Designing a minibinder against methyltransferase-like protein 7B

The binder covers a mostly helical surface of methyltransferase-like protein 7B from Cyanidiaceae, where aromatic and aliphatic side chains lie among arginines and a lysine. The target sequence may represent just one domain of the protein.

Target sequence: MGQRFSQWYETRLFDGAMELFDSDSMRDLRRKVFENLRWEDSSETPKILEIGVGAGLNLPYYPEWVTELYSASLSPTFPPKAKRRAAERNLTIHHEQSRPVGLPYSDDTFDFVVATLILCSVDDRAAFVKEVHRVLKPGGKYLFMDHAWHTSESQTIASRVIAPLHRRVALGCRIGRTWDEKIYTSSGFRKEDLHVECENPKGFSWLVGKVFYGYAKKQQ

Starting binder, 65 residues in three helices: NKLEKFLEIVFEDDDDGFEEAKEALREIFKKMKEFLKKNGGDDDDKEFSMILIYIAMIVLIFLFE

Every structure and every effect on binding described here is computed, not measured. Each step makes substitutions in the parent, the best binder so far, and is compared with it. Substituted residues always belong to the binder.

Step 1. Phe64, in helix 3, rests against the target's Phe5. What does Phe64Gly do? Prediction: The modelled interface deteriorates sharply, and no reliable pose emerges. Glycine removes the ring and tends to loosen helices, so either effect could be responsible.

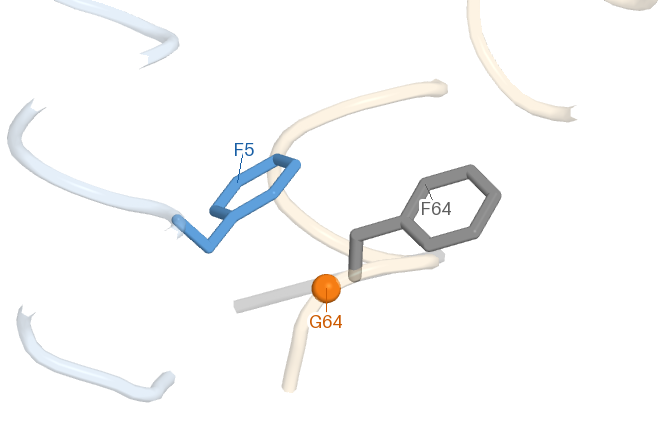
Phe64Gly beside the target's Phe5, with the old side chain gray, the new one orange and target residues blue. The close-ups each come from a single predicted structure, whose polar contacts are dashed; a bond that most other predictions lack is treated as absent in the text.

Step 2. Can leucine take over the same contact with the target's Phe5, in Phe64Leu? Prediction: Predicted affinity falls steeply, and the binder's placement is uncertain. Leucine is hydrophobic and suits helices, which suggests that the ring's size or flat face matters.

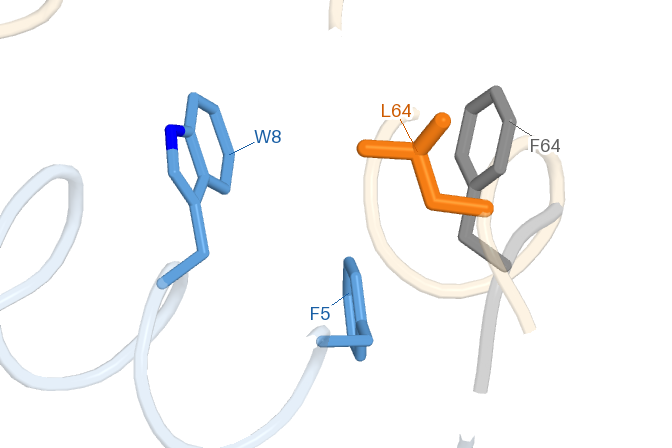
Phe64Leu with the target's Phe5 and Trp8.

Step 3. Lys2 in helix 1 grazes the target's Leu20 and Phe21. In helix 3, Leu60 touches target Leu13, and Ile61 meets target Tyr9 and Arg168. How do Lys2Gln, Leu60Phe and Ile61Val fare together? Prediction: The variant underperforms badly in silico, with no dependable pose. Crowding at 60 or a gap at 61 is plausible, but their effects cannot be separated.

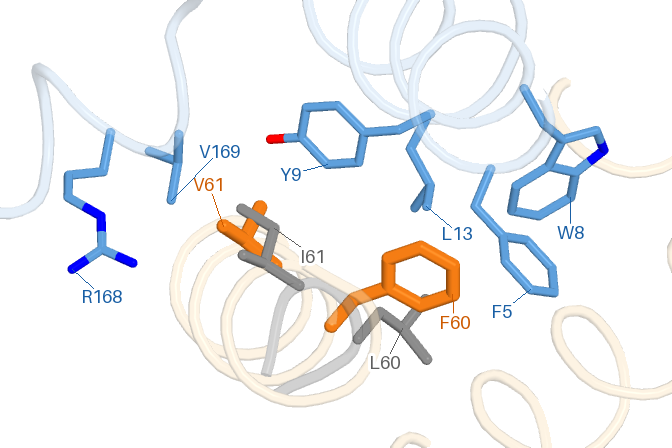
Ile61Val and Leu60Phe near the target's Phe5, Trp8, Tyr9, Leu13 and Arg168.

Step 4. Leu60 and Ile61 contact the target's Leu13, Tyr9 and Arg168, and the terminal Glu65 forms a salt bridge with that arginine. What follows from Leu60Ile, Ile61Ala and Glu65Gln? Prediction: The combination is expected to hurt greatly, and the pose is unresolved. Less bulk at 61 and the missing side-chain charge at 65 may both weaken the hold around Arg168.

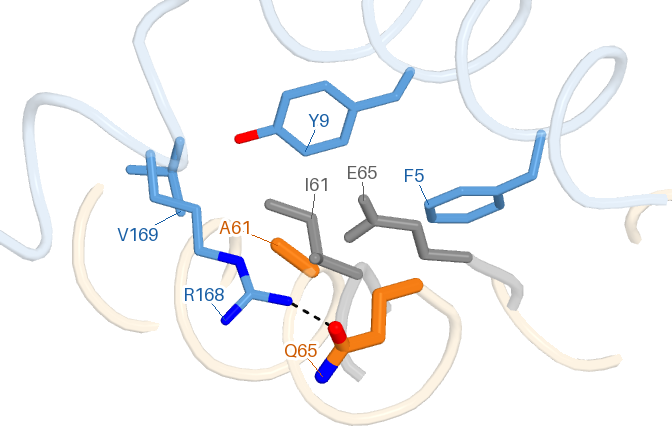
Ile61Ala and Glu65Gln with the target's Phe5, Tyr9, Arg168 and Val169.

Step 5. In helix 1, Lys5 touches the target's Leu20, while Ile9 lies over its Gly16, Glu19 and Leu20. What happens with Lys5Trp and Ile9Tyr? Prediction: Predicted affinity falls, and no convincing pose is found. Two large rings may be too much where the helices approach closely, though either could be at fault.

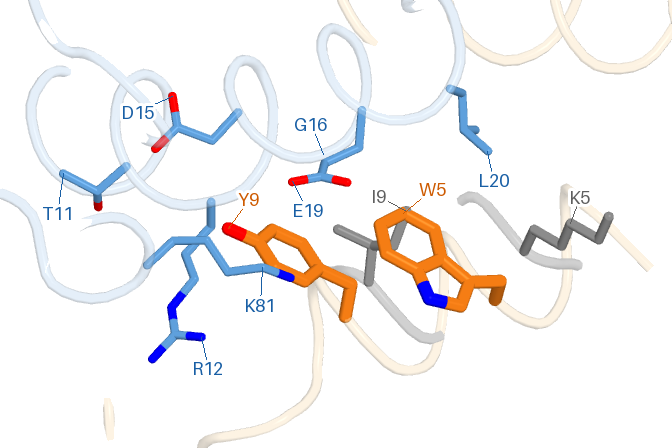
Ile9Tyr and Lys5Trp near the target's Gly16, Glu19, Leu20 and Lys81.

Step 6. Phe18, in the loop after helix 1, nestles against the target's Arg4, Phe5 and Trp8. What is the effect of Phe18Gly? Prediction: The modelled interface deteriorates severely, leaving the binder without a clear position. The ring probably anchors the loop, which glycine would also make more flexible.

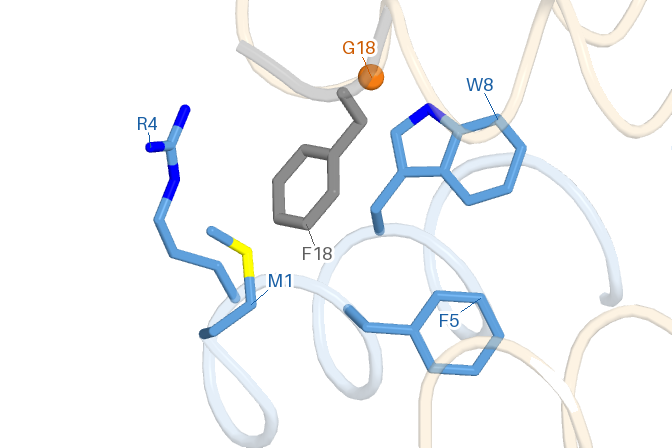
Phe18Gly with the target's Met1, Arg4, Phe5 and Trp8.

Step 7. Tyr54 in helix 3 touches the target's Ile162 and His166 and hydrogen-bonds to the histidine. How does Tyr54Arg compare? Prediction: It underperforms by a wide margin in silico and yields no trustworthy pose. Arginine can donate hydrogen bonds, but it likely fills this site poorly and brings positive charge to an already basic surface.

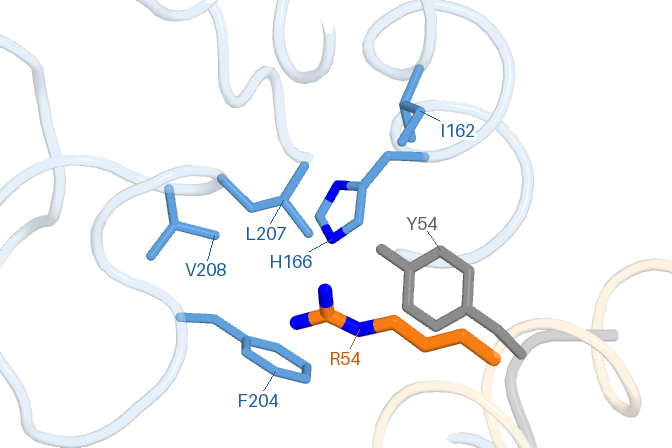
Tyr54Arg near the target's Ile162, His166 and Phe204.

Step 8. Met50 in helix 3 contacts the target's Phe21 and Phe204, and Leu60 its Leu13. What comes of Met50Gln with Leu60Ile? Prediction: Predicted affinity holds about level, and the parent stays. Gln50 keeps both partners, while Ile60 adds target Phe5. Binder Asp13 gains a salt bridge to target Arg12, and binder Tyr54 and Ile61 reach target Val169, but binder Val10 loses target Trp8. Position 50 seems to tolerate a polar side chain of similar length.

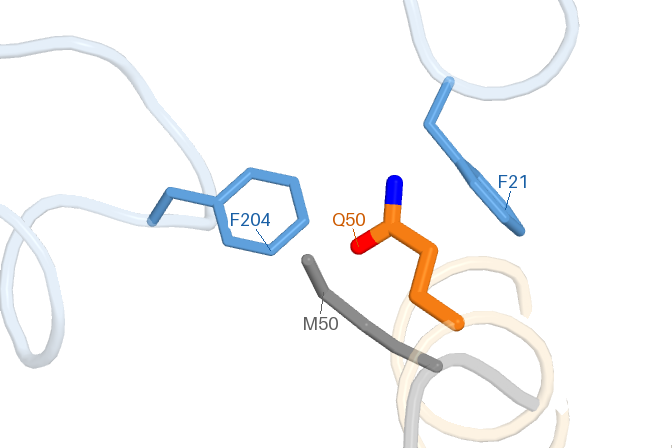
Met50Gln with the target's Phe21 and Phe204.

Step 9. Ile9 covers the target's Gly16, Glu19 and Leu20. What does Ile9Gln do alone? Prediction: It is expected to hurt, and the pose becomes uncertain. Glycine leaves the target's backbone exposed, and a compact hydrophobic side chain probably covers that spot better than an amide.

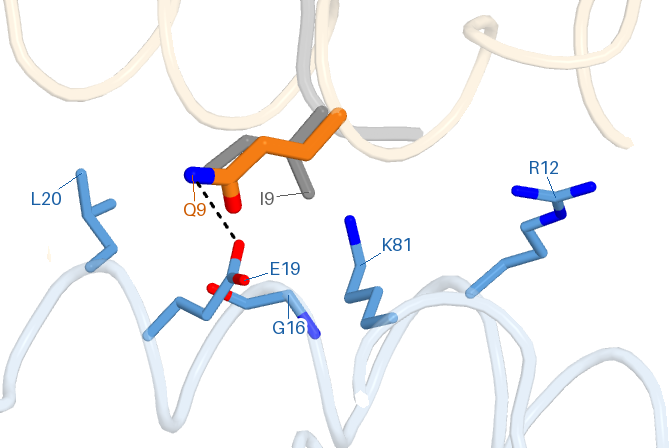
Ile9Gln with the target's Gly16, Glu19, Leu20 and Lys81.

Step 10. Ala21 in helix 2 touches the target's Trp8. Met57 in helix 3 sits among target Tyr9, Leu13, Phe14 and Val169, and Leu60 shares Leu13. How do Ala21Leu, Met57Tyr and Leu60Ala perform? Prediction: Predicted affinity falls heavily, with no credible pose. Tyrosine may overfill the pocket and alanine leave a cavity, but no single substitution can be blamed.

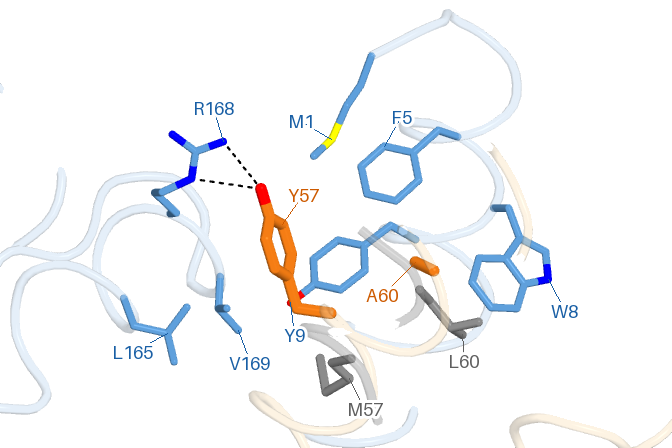
Met57Tyr and Leu60Ala near the target's Phe5, Trp8, Tyr9 and Val169.

Step 11. Leu60 contacts only Leu13 on the target. What changes with Leu60Met? Prediction: The modelled interface improves greatly, and this variant becomes the parent. Met60 keeps Leu13 and adds target Phe5 and Trp8. Binder Leu25 also meets target Leu13, and binder Tyr54 and Ile61 gain target Val169. The longer, unbranched side chain probably bends to fit against both aromatic rings.

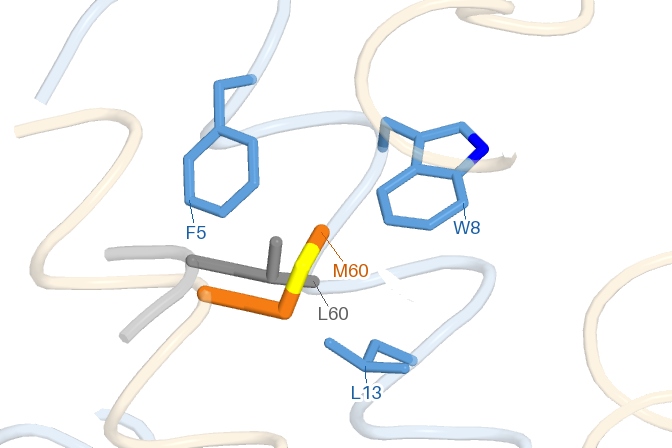
Leu60Met with the target's Phe5, Trp8 and Leu13.

Step 12. The binder's loop residue Asp13 makes a backbone hydrogen bond to target Arg12 and a salt bridge to target Arg84. Ile53 in helix 3 leans on target Phe21. What about Asp13Pro with Ile53Glu? Prediction: The pair is expected to hurt severely, and no firm pose results. Proline removes a charge and constrains the loop, while glutamate puts a charge against a ring; either might explain it.

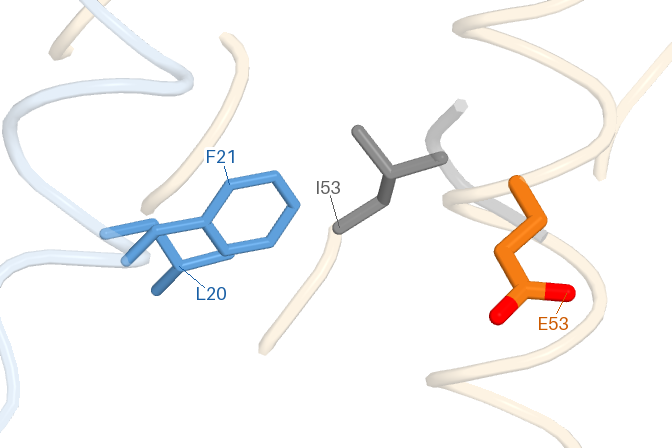
Ile53Glu near the target's Leu20 and Phe21, with the variant overlaid on the parent's pose.

Step 13. Met57 is now surrounded by the target's Tyr9, Leu13, Phe14, Ala17 and Val169. How does Met57Ile fare? Prediction: Predicted affinity falls sharply, and the binder cannot be placed with confidence. Isoleucine is shorter and branches near the backbone, so it likely cannot follow the pocket as methionine does.

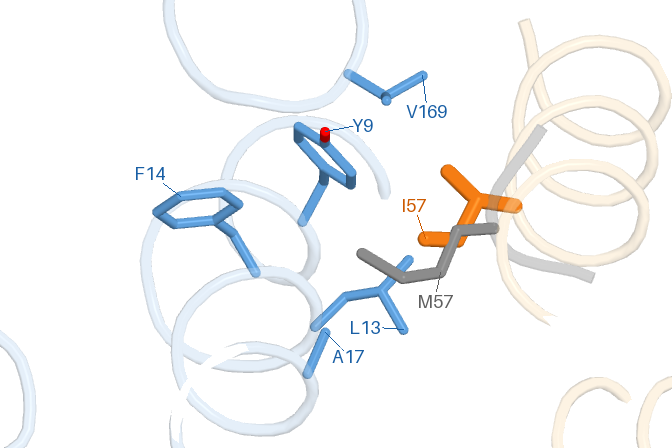
Met57Ile among the target's Tyr9, Leu13, Phe14, Ala17 and Val169.

Step 14. Ile9 covers the target's Gly16, Glu19 and Leu20 and makes a backbone hydrogen bond to its Lys81. Ile61 touches target Tyr9, Arg168 and Val169. What do Ile9Glu and Ile61Trp do? Prediction: The variant strongly underperforms in silico, without a reliable pose. Glu9 may repel target Glu19 and Trp61 may be too bulky, but their shares are unknown.

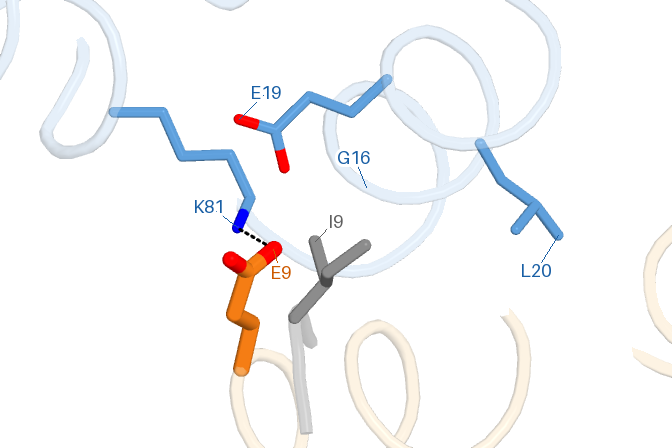
Ile9Glu with the target's Gly16, Glu19, Leu20 and Lys81.

Step 15. Ile61 lies against the target's Tyr9, Arg168 and Val169. Does Ile61Leu make a difference? Prediction: The modelled interface is about as good as before, so the parent is kept. Leu61 retains all three partners, while binder Glu12 comes near the like-charged target Glu19. The site apparently accepts either branching pattern at this size.

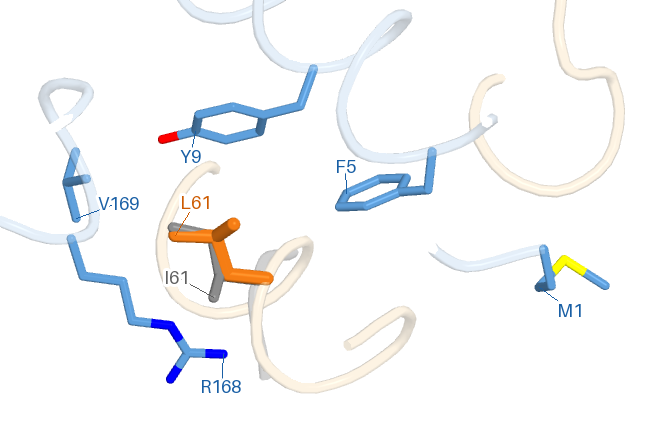
Ile61Leu with the target's Tyr9, Arg168 and Val169.

Step 16. Ala21 touches only the target's Trp8, and Ile61 its Tyr9, Arg168 and Val169. What results from combining Ala21Phe with Ile61Leu? Prediction: Predicted affinity rises, and both substitutions carry forward. The binder's new Phe21 reaches target Met1, Arg4, Phe5 and Trp8, while Leu61 keeps the same partners. Binder Glu12 and Glu20 gain salt bridges to target Lys81 and Arg4, respectively, though binder Phe18 loses target Phe5. Since Ile61Leu alone was neutral, the added ring probably supplies the gain by filling space that alanine left open.

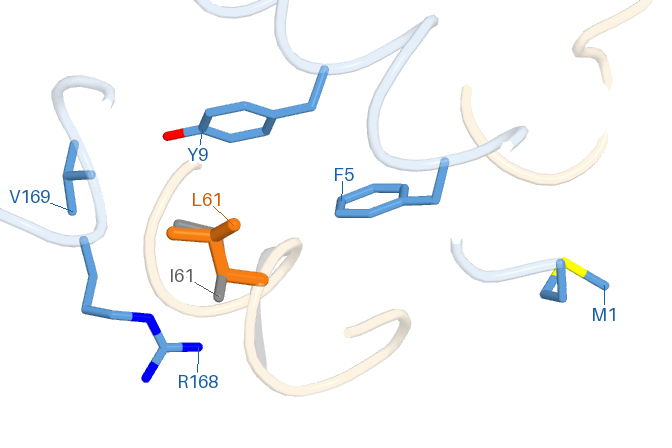
Ile61Leu near the target's Met1, Phe5, Tyr9, Arg168 and Val169.

Step 17. Lys2 contacts the target's Leu20, Asn39 in helix 2 has no steady target partner, and Met50 meets target Phe21 and Phe204. How do Lys2Arg, Asn39His and Met50His compare? Prediction: Together they outperform the parent in silico, and all three are kept. Arg2 only brushes Leu20, His39 has no lasting contact, and His50 retains just target Phe21. Binder Glu12 now lies against target Arg84. These contacts do not explain the gain or single out one substitution.

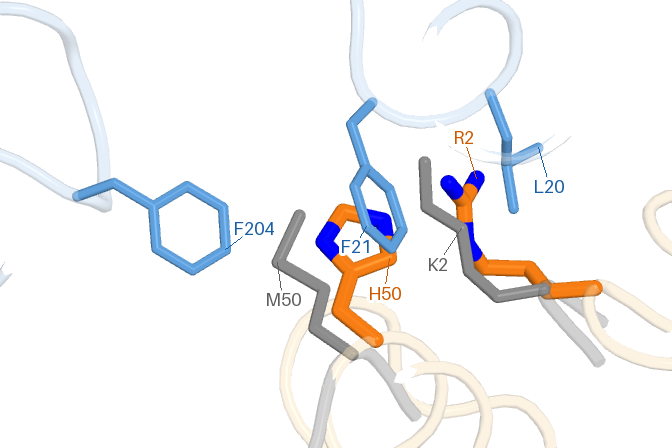
Met50His and Lys2Arg with the target's Leu20, Phe21 and Phe204.

Step 18. Lys22 in helix 2 rests against the target's Trp8. What is the effect of Lys22Asn? Prediction: It is expected to help, and it is retained. Asn22 hydrogen-bonds to Trp8, plausibly through the indole NH, which may suit the site better than a long, positive side chain. Binder Arg2 now contacts target Leu20 and hydrogen-bonds to its backbone, and binder Asp13 settles against target Arg12. Binder Val10 loses target Trp8, and binder Glu12 loses a backbone hydrogen bond to target Arg12.

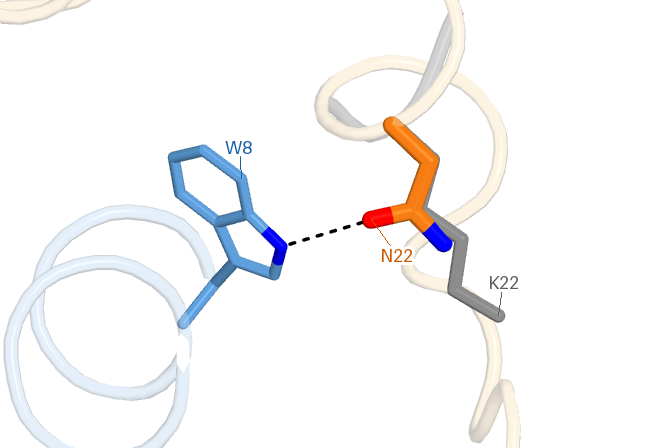
Lys22Asn with the target's Trp8.

The best design overall comes from step 18 and carries Lys2Arg, Ala21Phe, Lys22Asn, Asn39His, Met50His, Leu60Met and Ile61Leu. It far outperforms the starting binder in silico, and its interface is modelled with confidence.

Final sequence: NRLEKFLEIVFEDDDDGFEEFNEALREIFKKMKEFLKKHGGDDDDKEFSHILIYIAMIVMLFLFE

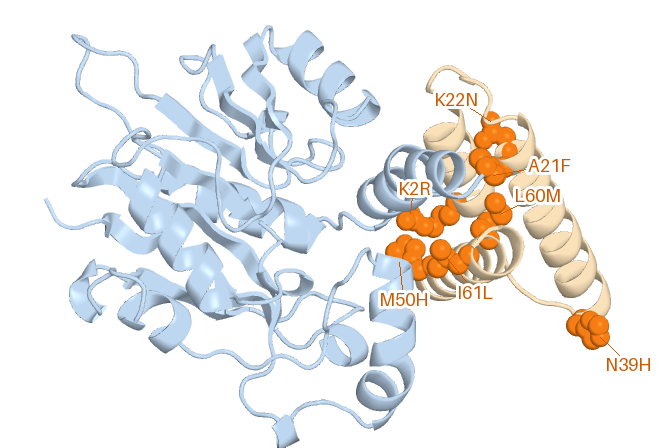
The final complex, with the target pale blue, the binder pale orange and side chains that differ from the start as orange spheres.

The predictions favor a binder that closely covers the target's Phe5, Trp8 and Leu13. That means phenylalanine at binder positions 18, 21 and 64, flexible methionine at 60, and asparagine at 22 to hydrogen-bond with Trp8. They also favor methionine at 57 in the pocket around target Tyr9 and Phe14, tyrosine at 54 against target His166, leucine or isoleucine at 61, and isoleucine at 9 over target Gly16. Position 50 accepts glutamine or histidine in the combinations tried. At the rim, binder Glu12 and Asp13 pair with target Lys81 and Arg84, and binder Glu65 with target Arg168, though none of these charges was tested alone.

The predictions argue against removing the rings at binder positions 18, 54 or 64, or placing isoleucine at 57 or glutamine at 9. With less certainty, because they appeared only in combinations, they also discourage acidic residues at 9 and 53, large rings at 9, 57, 60 and 61, and small side chains at 60 and 61.